Biochemist: Which surface does the nanobody cover on this phosphoribosyltransferase from an unclassified Sulfurovum? Here are the sequences, the target's possibly just one domain.

Target: MRCIGCYEWSWRFICPHCAKTLFQPTITMRKIGSLEVYSFYKYQHIAKYIKSKYSLIGYPTYRAFAQLTTKPFIQNFIQGLDKPIAIIGVDEEIRQGYSNVAILSHSMKTPLSIPLHRQLIAQTKVNYAGKSLDYRLSNPRNFLYRGKGGVDAILIDDTITTGATLHEAYLTLKKHNVNVLFALTLSDAKEE

Starting nanobody: QVQLVESGGGLVQPGGSLRLSCAASGFTFSSYNMGWFRQDPGKEREFVAALTSDGILTAYADSVKGRFTISRDNAKNTLYLQMNNPKPEDTAVYYCARLRASFFFARRYDPYYWGQGTQVTVSS

Folding the sequences together gives this model.
Amino acid sequence: MRCIGCYEWSWRFICPHCAKTLFQPTITMRKIGSLEVYSFYKYQHIAKYIKSKYSLIGYPTYRAFAQLTTKPFIQNFIQGLDKPIAIIGVDEEIRQGYSNVAILSHSMKTPLSIPLHRQLIAQTKVNYAGKSLDYRLSNPRNFLYRGKGGVDAILIDDTITTGATLHEAYLTLKKHNVNVLFALTLSDAKEE
Amino acid sequence: QVQLVESGGGLVQPGGSLRLSCAASGFTFSSYNMGWFRQDPGKEREFVAALTSDGILTAYADSVKGRFTISRDNAKNTLYLQMNNPKPEDTAVYYCARLRASFFFARRYDPYYWGQGTQVTVSS
């Protein structure tokens, strides 16, 4: 197959060279209320590679990005842990046979980090892409959490824009006695 | 016992370059996240850059992003900071630090062990 970055022959969807150059993550942080949100890329940097995320090509693409981002992150992060934590994906809606959020959260499975797939579900299906902050605040996702409380967790989503979705998810988990340590997203699409 | 020794500081002209080194001993260097911090006299130490134990993930303070590069050589137990295009505002004592695994993701850049520091002076 060919690397999506340089189009050279590769056994990987992102070759080792592009992984260390074009796609090397540099973590940034935003604070949404009391929630810290860490992102591996600026959205604009990877947008053309992930724009087909609801197609069959989106599955291997998100798997490849997870190998560069969420997987090495969790492998490093758990070295400082005394007890297991939960990995909770926002909604994890399945489209075209997969969920891009579930791909990210699944990559974070270790003996000390346990994905809780499909435990945090939006009860409304609202498309926030291209919508104003006012629209997003007026049209909440109304999350349902099916998991247990009394756990520490990392919240996982695909992309942060205004942070409204993540903040609502965070508050829902907090009501259920889940201690959200921080959130991770693959990318940050900060609107000016 | 954990020991971190910075070197490579000195006087540098604006727009030039300087490379700081930190020699580590007394622990398994390749198992730990590492960082660089700096301090002006009378001020608190501030975060400059951090790098995971395997060298895969980095983080930079906004003030140095694009100009400074953190790296490590686990075979030589050495951490580096390449300072390109330094500015007078970068004048400080630079400290090498050993970090906890979770530290630089939770906005807790409180290292457990520090080096003695190396002075970097950027002429105005």

Structural biologist: The site spans several strands, a helix and nearby loops, though the starting design has no reliable placement there. Structures and effects on binding are all computational judgments from modelled interfaces, not measurements. Numbering runs sequentially along each chain, without an antibody scheme.

Biochemist: Each variant is built on, and compared with, the best design so far. What comes of the binder changes T52G in CDR2 and F104L in CDR3?

Structural biologist: Predicted binding is reduced. Both side chains shrink, but neither design docks convincingly, so contacts offer no explanation.

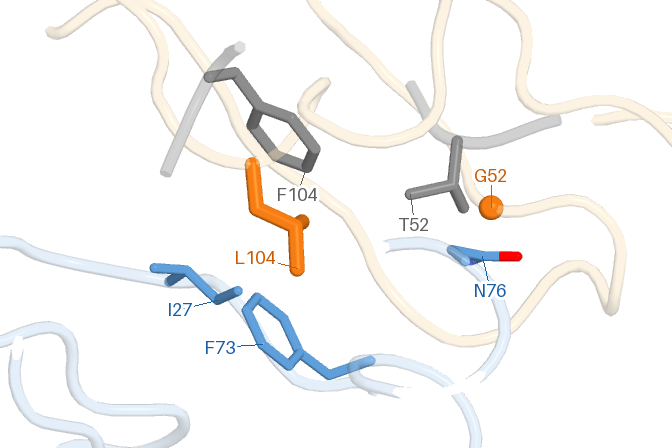
T52G and F104L near target Ile27, Phe73 and Asn76, with old side chains gray, new ones orange and target residues blue. Each close-up shows one of several predicted models, with close polar atoms joined by dashes; some don't hold up in repeat predictions, and the text doesn't count them.

Biochemist: And L57P in CDR2 with F105E in CDR3?

Structural biologist: Predicted affinity is lower. Proline restricts the backbone and glutamate replaces a ring with a charge, but with the placement still uncertain, I can blame neither.

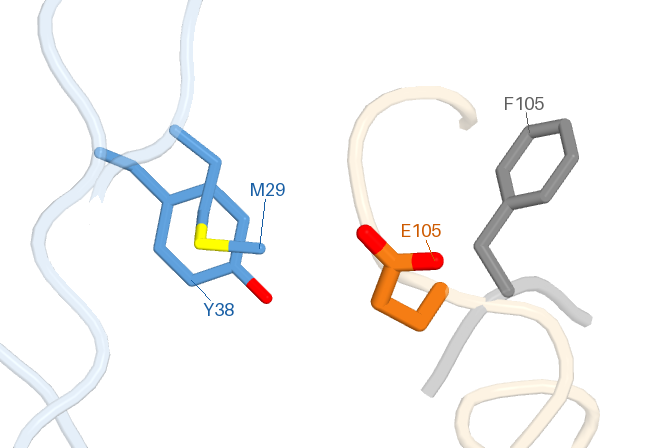
F105E near target Met29 and Tyr38, with the old binder laid onto the new pose.

Biochemist: What about A59K in CDR2 with F105K?

Structural biologist: That is a poorer predicted binder. It adds positive charge to both loops and again yields no dependable interface to interpret.

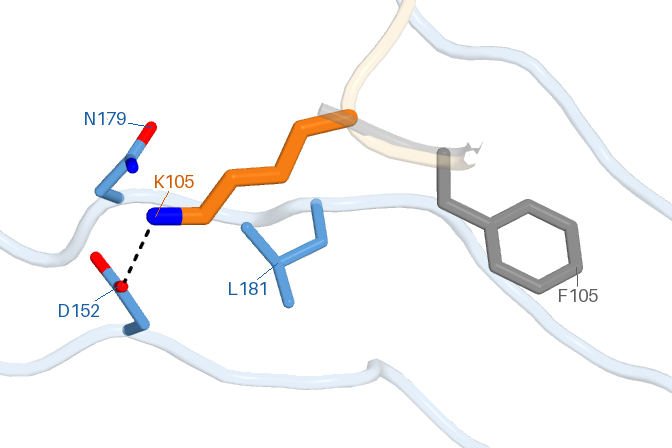
F105K near target Asp152, Asn179 and Leu181, with the old binder laid onto the new pose.

Biochemist: How do G55L and L57Y, both in CDR2, fare?

Structural biologist: The pair is computed to be unfavorable. The extra bulk does not settle the binder anywhere, so the starting design remains the best so far.

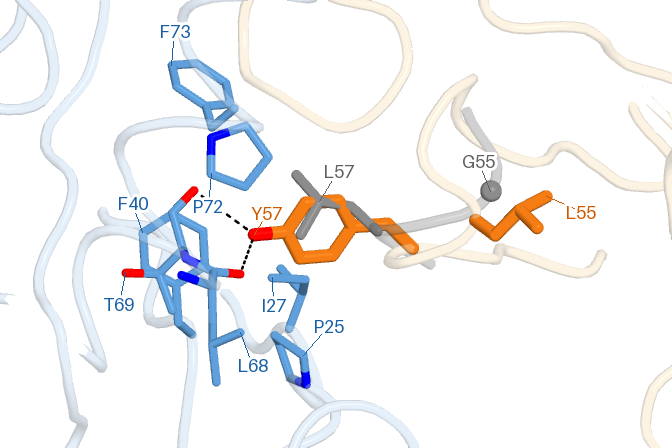
G55L and L57Y with target residues including Pro25, Ile27, Phe40 and Phe73.

Biochemist: What does T58I in CDR2 do alongside S102G in CDR3?

Structural biologist: Predicted binding is greatly improved, and both changes are kept. A credible pose emerges, with binder Ile58 hydrogen bonding to target Ile27, backbone to backbone. Binder Gly102 just grazes target Asn76, Phe77 and Gly80. Removing serine's side chain may let CDR3 approach that helix, but neither change can take the credit alone.

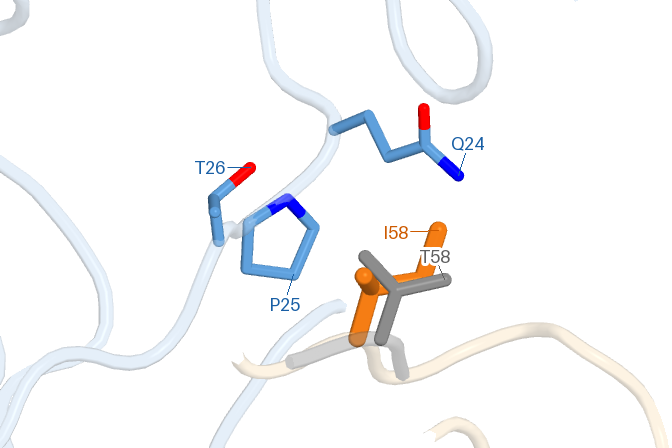
T58I beside target Gln24, Pro25 and Thr26.

Biochemist: From there, what about I56G in CDR2 with R108L in CDR3?

Structural biologist: Predicted affinity is much lower, and the pose becomes uncertain. Binder Ile56 rests against target Pro72, a nonpolar contact that glycine has no side chain to make. Binder Arg108 has no consistent partner at this stage, although its replacement could still contribute.

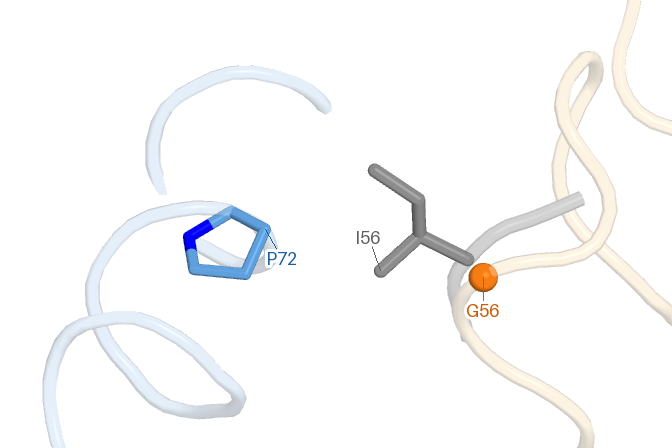
I56G beside target Pro72.

Biochemist: And F104G with D110G, both in CDR3?

Structural biologist: The modelled interface improves, so these carry forward. Binder Phe104 only brushes target Ile27, and Asp110 and both new glycines lack stable contacts. The pose shifts, however. In the binder's framework, Phe47 now meets target Met29, and Tyr60 pairs its backbone with target Ile27 and Met29. In exchange, binder Ile56 leaves target Pro72, and binder Leu57 leaves target Ile27 and Phe40. A more flexible CDR3 may permit this strand-like pairing.

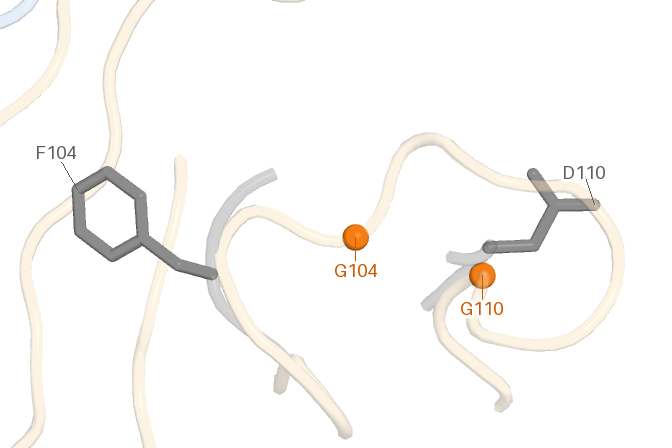
F104G and D110G, with the old binder laid onto the new pose and no target residue close enough to draw.

Biochemist: What happens with A101G and F103Y in CDR3?

Structural biologist: The result is a far poorer predicted binder, with no trustworthy placement. Binder Ala101 sits against target Phe77 and Gly80, and binder Phe103 against target Ile27 and Phe73. Removing a methyl and adding a hydroxyl could each disturb this largely nonpolar fit.

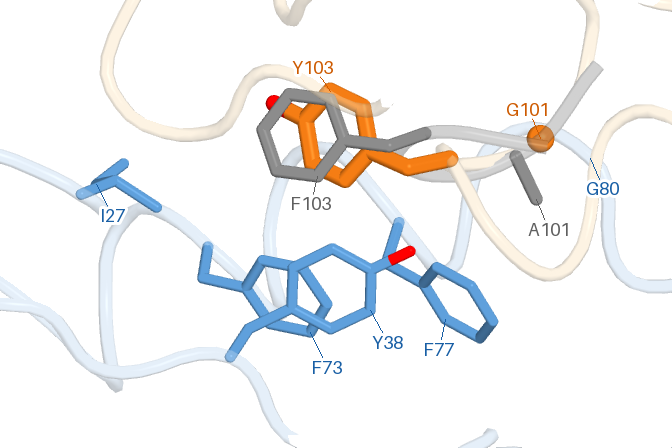
A101G and F103Y with target Ile27, Tyr38, Phe73, Phe77 and Gly80.

Biochemist: Suppose F103Y comes with Y112D, also in CDR3?

Structural biologist: Predicted binding is reduced. Binder Tyr103 fails to keep phenylalanine's contacts with target Ile27 and Phe73, while position 112 makes no lasting contact either way. That suggests the hydroxyl suits this patch poorly, though aspartate could act indirectly.

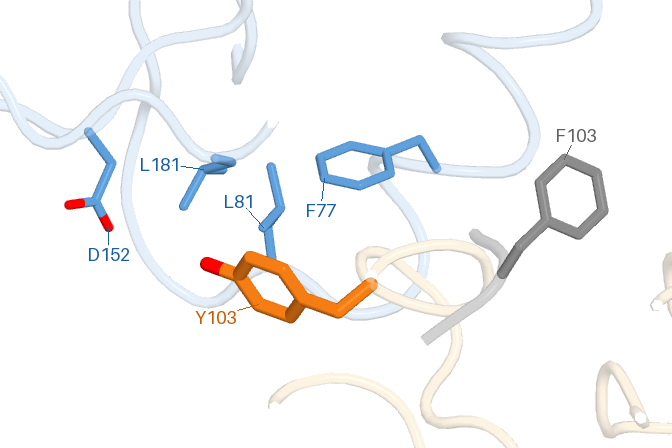
F103Y with target Phe77, Leu81, Asp152 and Leu181, the old binder laid onto the new pose.

Biochemist: What about F105N by itself?

Structural biologist: Predicted affinity is much higher, making this the best design so far. Binder Phe105 lies against target Tyr38, whereas asparagine only skims Glu36, Tyr38 and Leu181. The gains appear elsewhere: binder Leu57 returns to target Ile27, and binder Arg100 settles against target Gly80, hydrogen bonding to its backbone. I infer that the smaller, neutral side chain lets the loops seat better. The earlier charged replacements had companion changes and no reliable pose, so they are hard to compare.

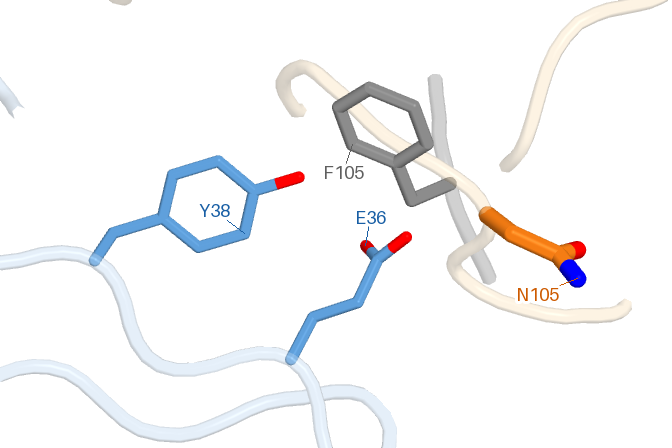
F105N beside target Glu36 and Tyr38.

Biochemist: And Y109R alone, in CDR3?

Structural biologist: It is computed to be strongly unfavorable. Binder Tyr109 leans on target Leu81 and Leu181, and with arginine the pose is no longer dependable. A flexible, charged side chain is probably a poor substitute for a ring against those leucines.

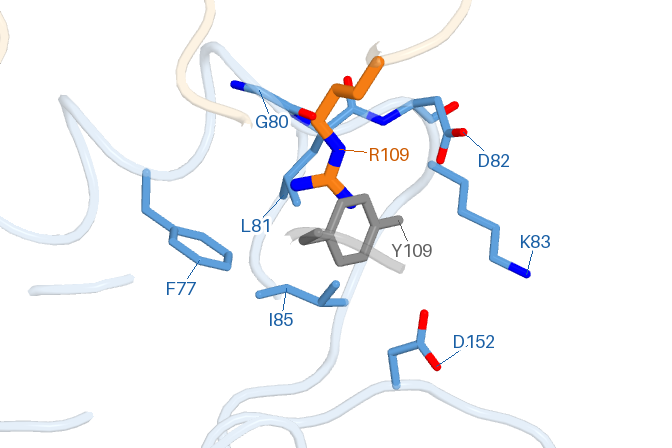
Y109R near target Leu81, Asp82 and Asp152, with the variant laid onto the earlier design's pose.

Biochemist: How do A101G and F103Y fare now that Asn105 is present?

Structural biologist: The modelled interface deteriorates sharply, again leaving no convincing pose. Before the changes, binder Ala101 still meets target Phe77 and Gly80, and binder Phe103 reaches Tyr38 as well as Ile27 and Phe73. The same nonpolar fit seems to matter here.

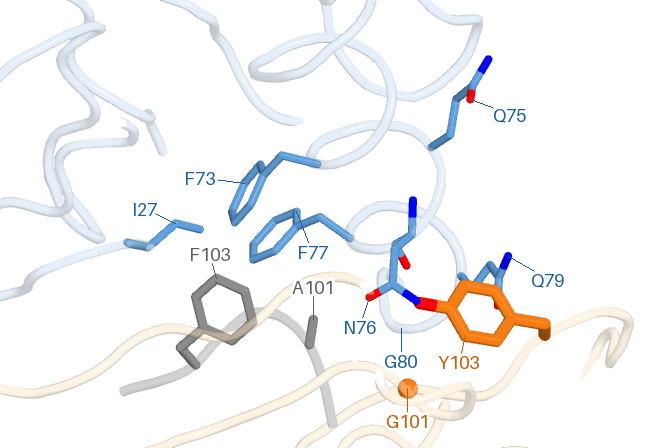
A101G and F103Y near target Ile27, Phe73, Phe77 and Gly80, with the variant laid onto the earlier design's pose.

Biochemist: What if R108L accompanies Y109R?

Structural biologist: Predicted binding is greatly reduced, and the placement becomes unreliable. Binder Arg108 by now forms a salt bridge with target Asp152, which leucine cannot, and the Tyr109 ring is taken from the target's leucines. An arginine one position along evidently does not compensate. Since Y109R alone is so costly, the share due to R108L is unclear.

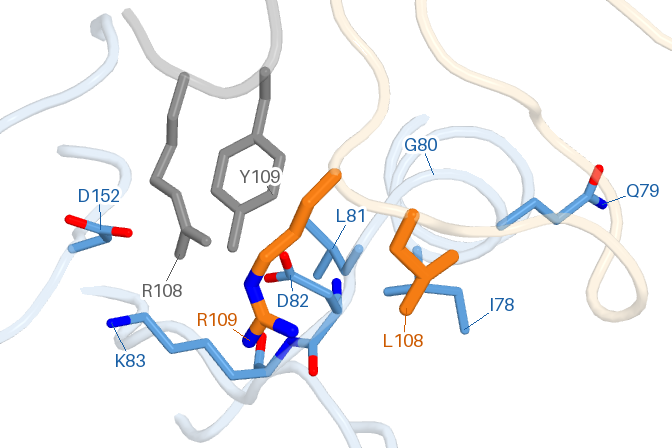
R108L and Y109R near target Leu81, Asp82 and Asp152, with the variant laid onto the earlier design's pose.

Biochemist: And R108L with the reversion N105F?

Structural biologist: Predicted affinity is far lower, although a pose survives. Binder Phe105 contacts target Ile27 and Tyr38, and binder Leu108 trades the Asp152 salt bridge for contact with target Leu181. Meanwhile, binder Phe47, Ile56 and Asp62 part from target Met29, Gln24 and Thr28, respectively. Added nonpolar contact around the changes apparently cannot repay those losses.

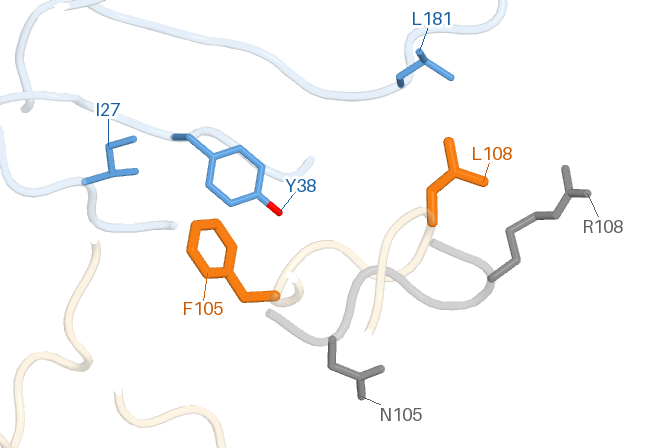
N105F and R108L with target Ile27, Tyr38 and Leu181, the old binder laid onto the new pose.

Biochemist: What about I56V with R108K?

Structural biologist: It is a much poorer predicted binder, without a credible pose. Binder Ile56 hydrogen bonds to target Gln24 through its backbone, which valine could also do, and lysine keeps the charge that attracts target Asp152. The contacts therefore don't readily explain it. Arginine's reach or isoleucine's bulk may matter.

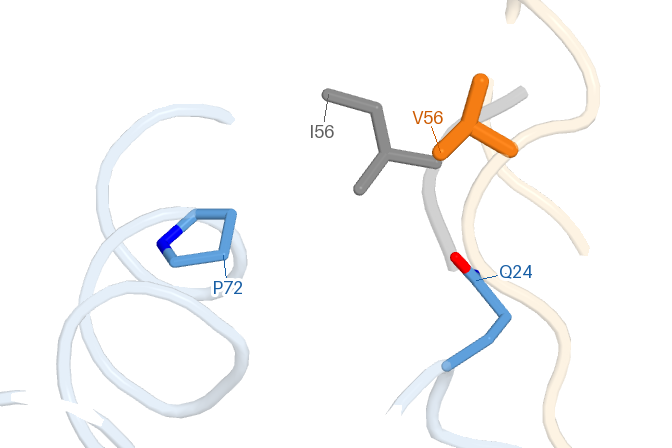
I56V near target Gln24 and Pro72, with the variant laid onto the earlier design's pose.

Biochemist: So which design is best overall?

Structural biologist: The one carrying T58I, S102G, F104G, D110G and F105N. Its predicted binding is greatly improved over the start, and its interface is confidently modelled.

Final nanobody: QVQLVESGGGLVQPGGSLRLSCAASGFTFSSYNMGWFRQDPGKEREFVAALTSDGILIAYADSVKGRFTISRDNAKNTLYLQMNNPKPEDTAVYYCARLRAGFGNARRYGPYYWGQGTQVTVSS

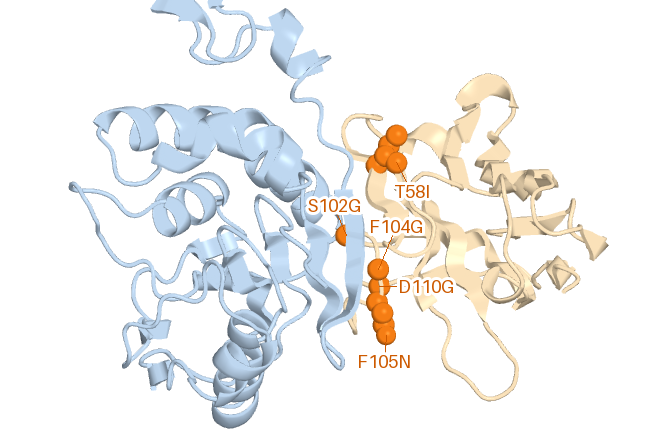
The whole final complex, with the target pale blue, the binder pale orange and side chains that differ from the start as orange spheres.

Biochemist: What does this target want from a binder?

Structural biologist: The predictions favor backbone pairing along the target strand from Ile27 to Met29, supplied by binder Ile58, Tyr60 and Asp62. Beside it, they favor nonpolar side chains: binder Phe47 on target Met29 and Tyr38, Leu57 and Phe103 on target Ile27 and Phe73, Ala101 on target Phe77 and Gly80, and Tyr109 on the target's Leu81 and Leu181.

Polar partners complete the interface. Binder Arg100, Arg108 and Asp62 form salt bridges with target Asp82, Asp152 and Lys190, respectively, while binder Asn33 and Lys65 hydrogen bond to target Asn76 and Thr28.

Within CDR3, the models prefer small, neutral Asn105 over phenylalanine, and glycines at 102, 104 and 110, though each glycine arrived in a pair of changes. They argue against arginine at 109. On paired evidence only, they also disfavor tyrosine at 103, shrinking Ala101 or Ile56, and replacing Arg108, even with lysine.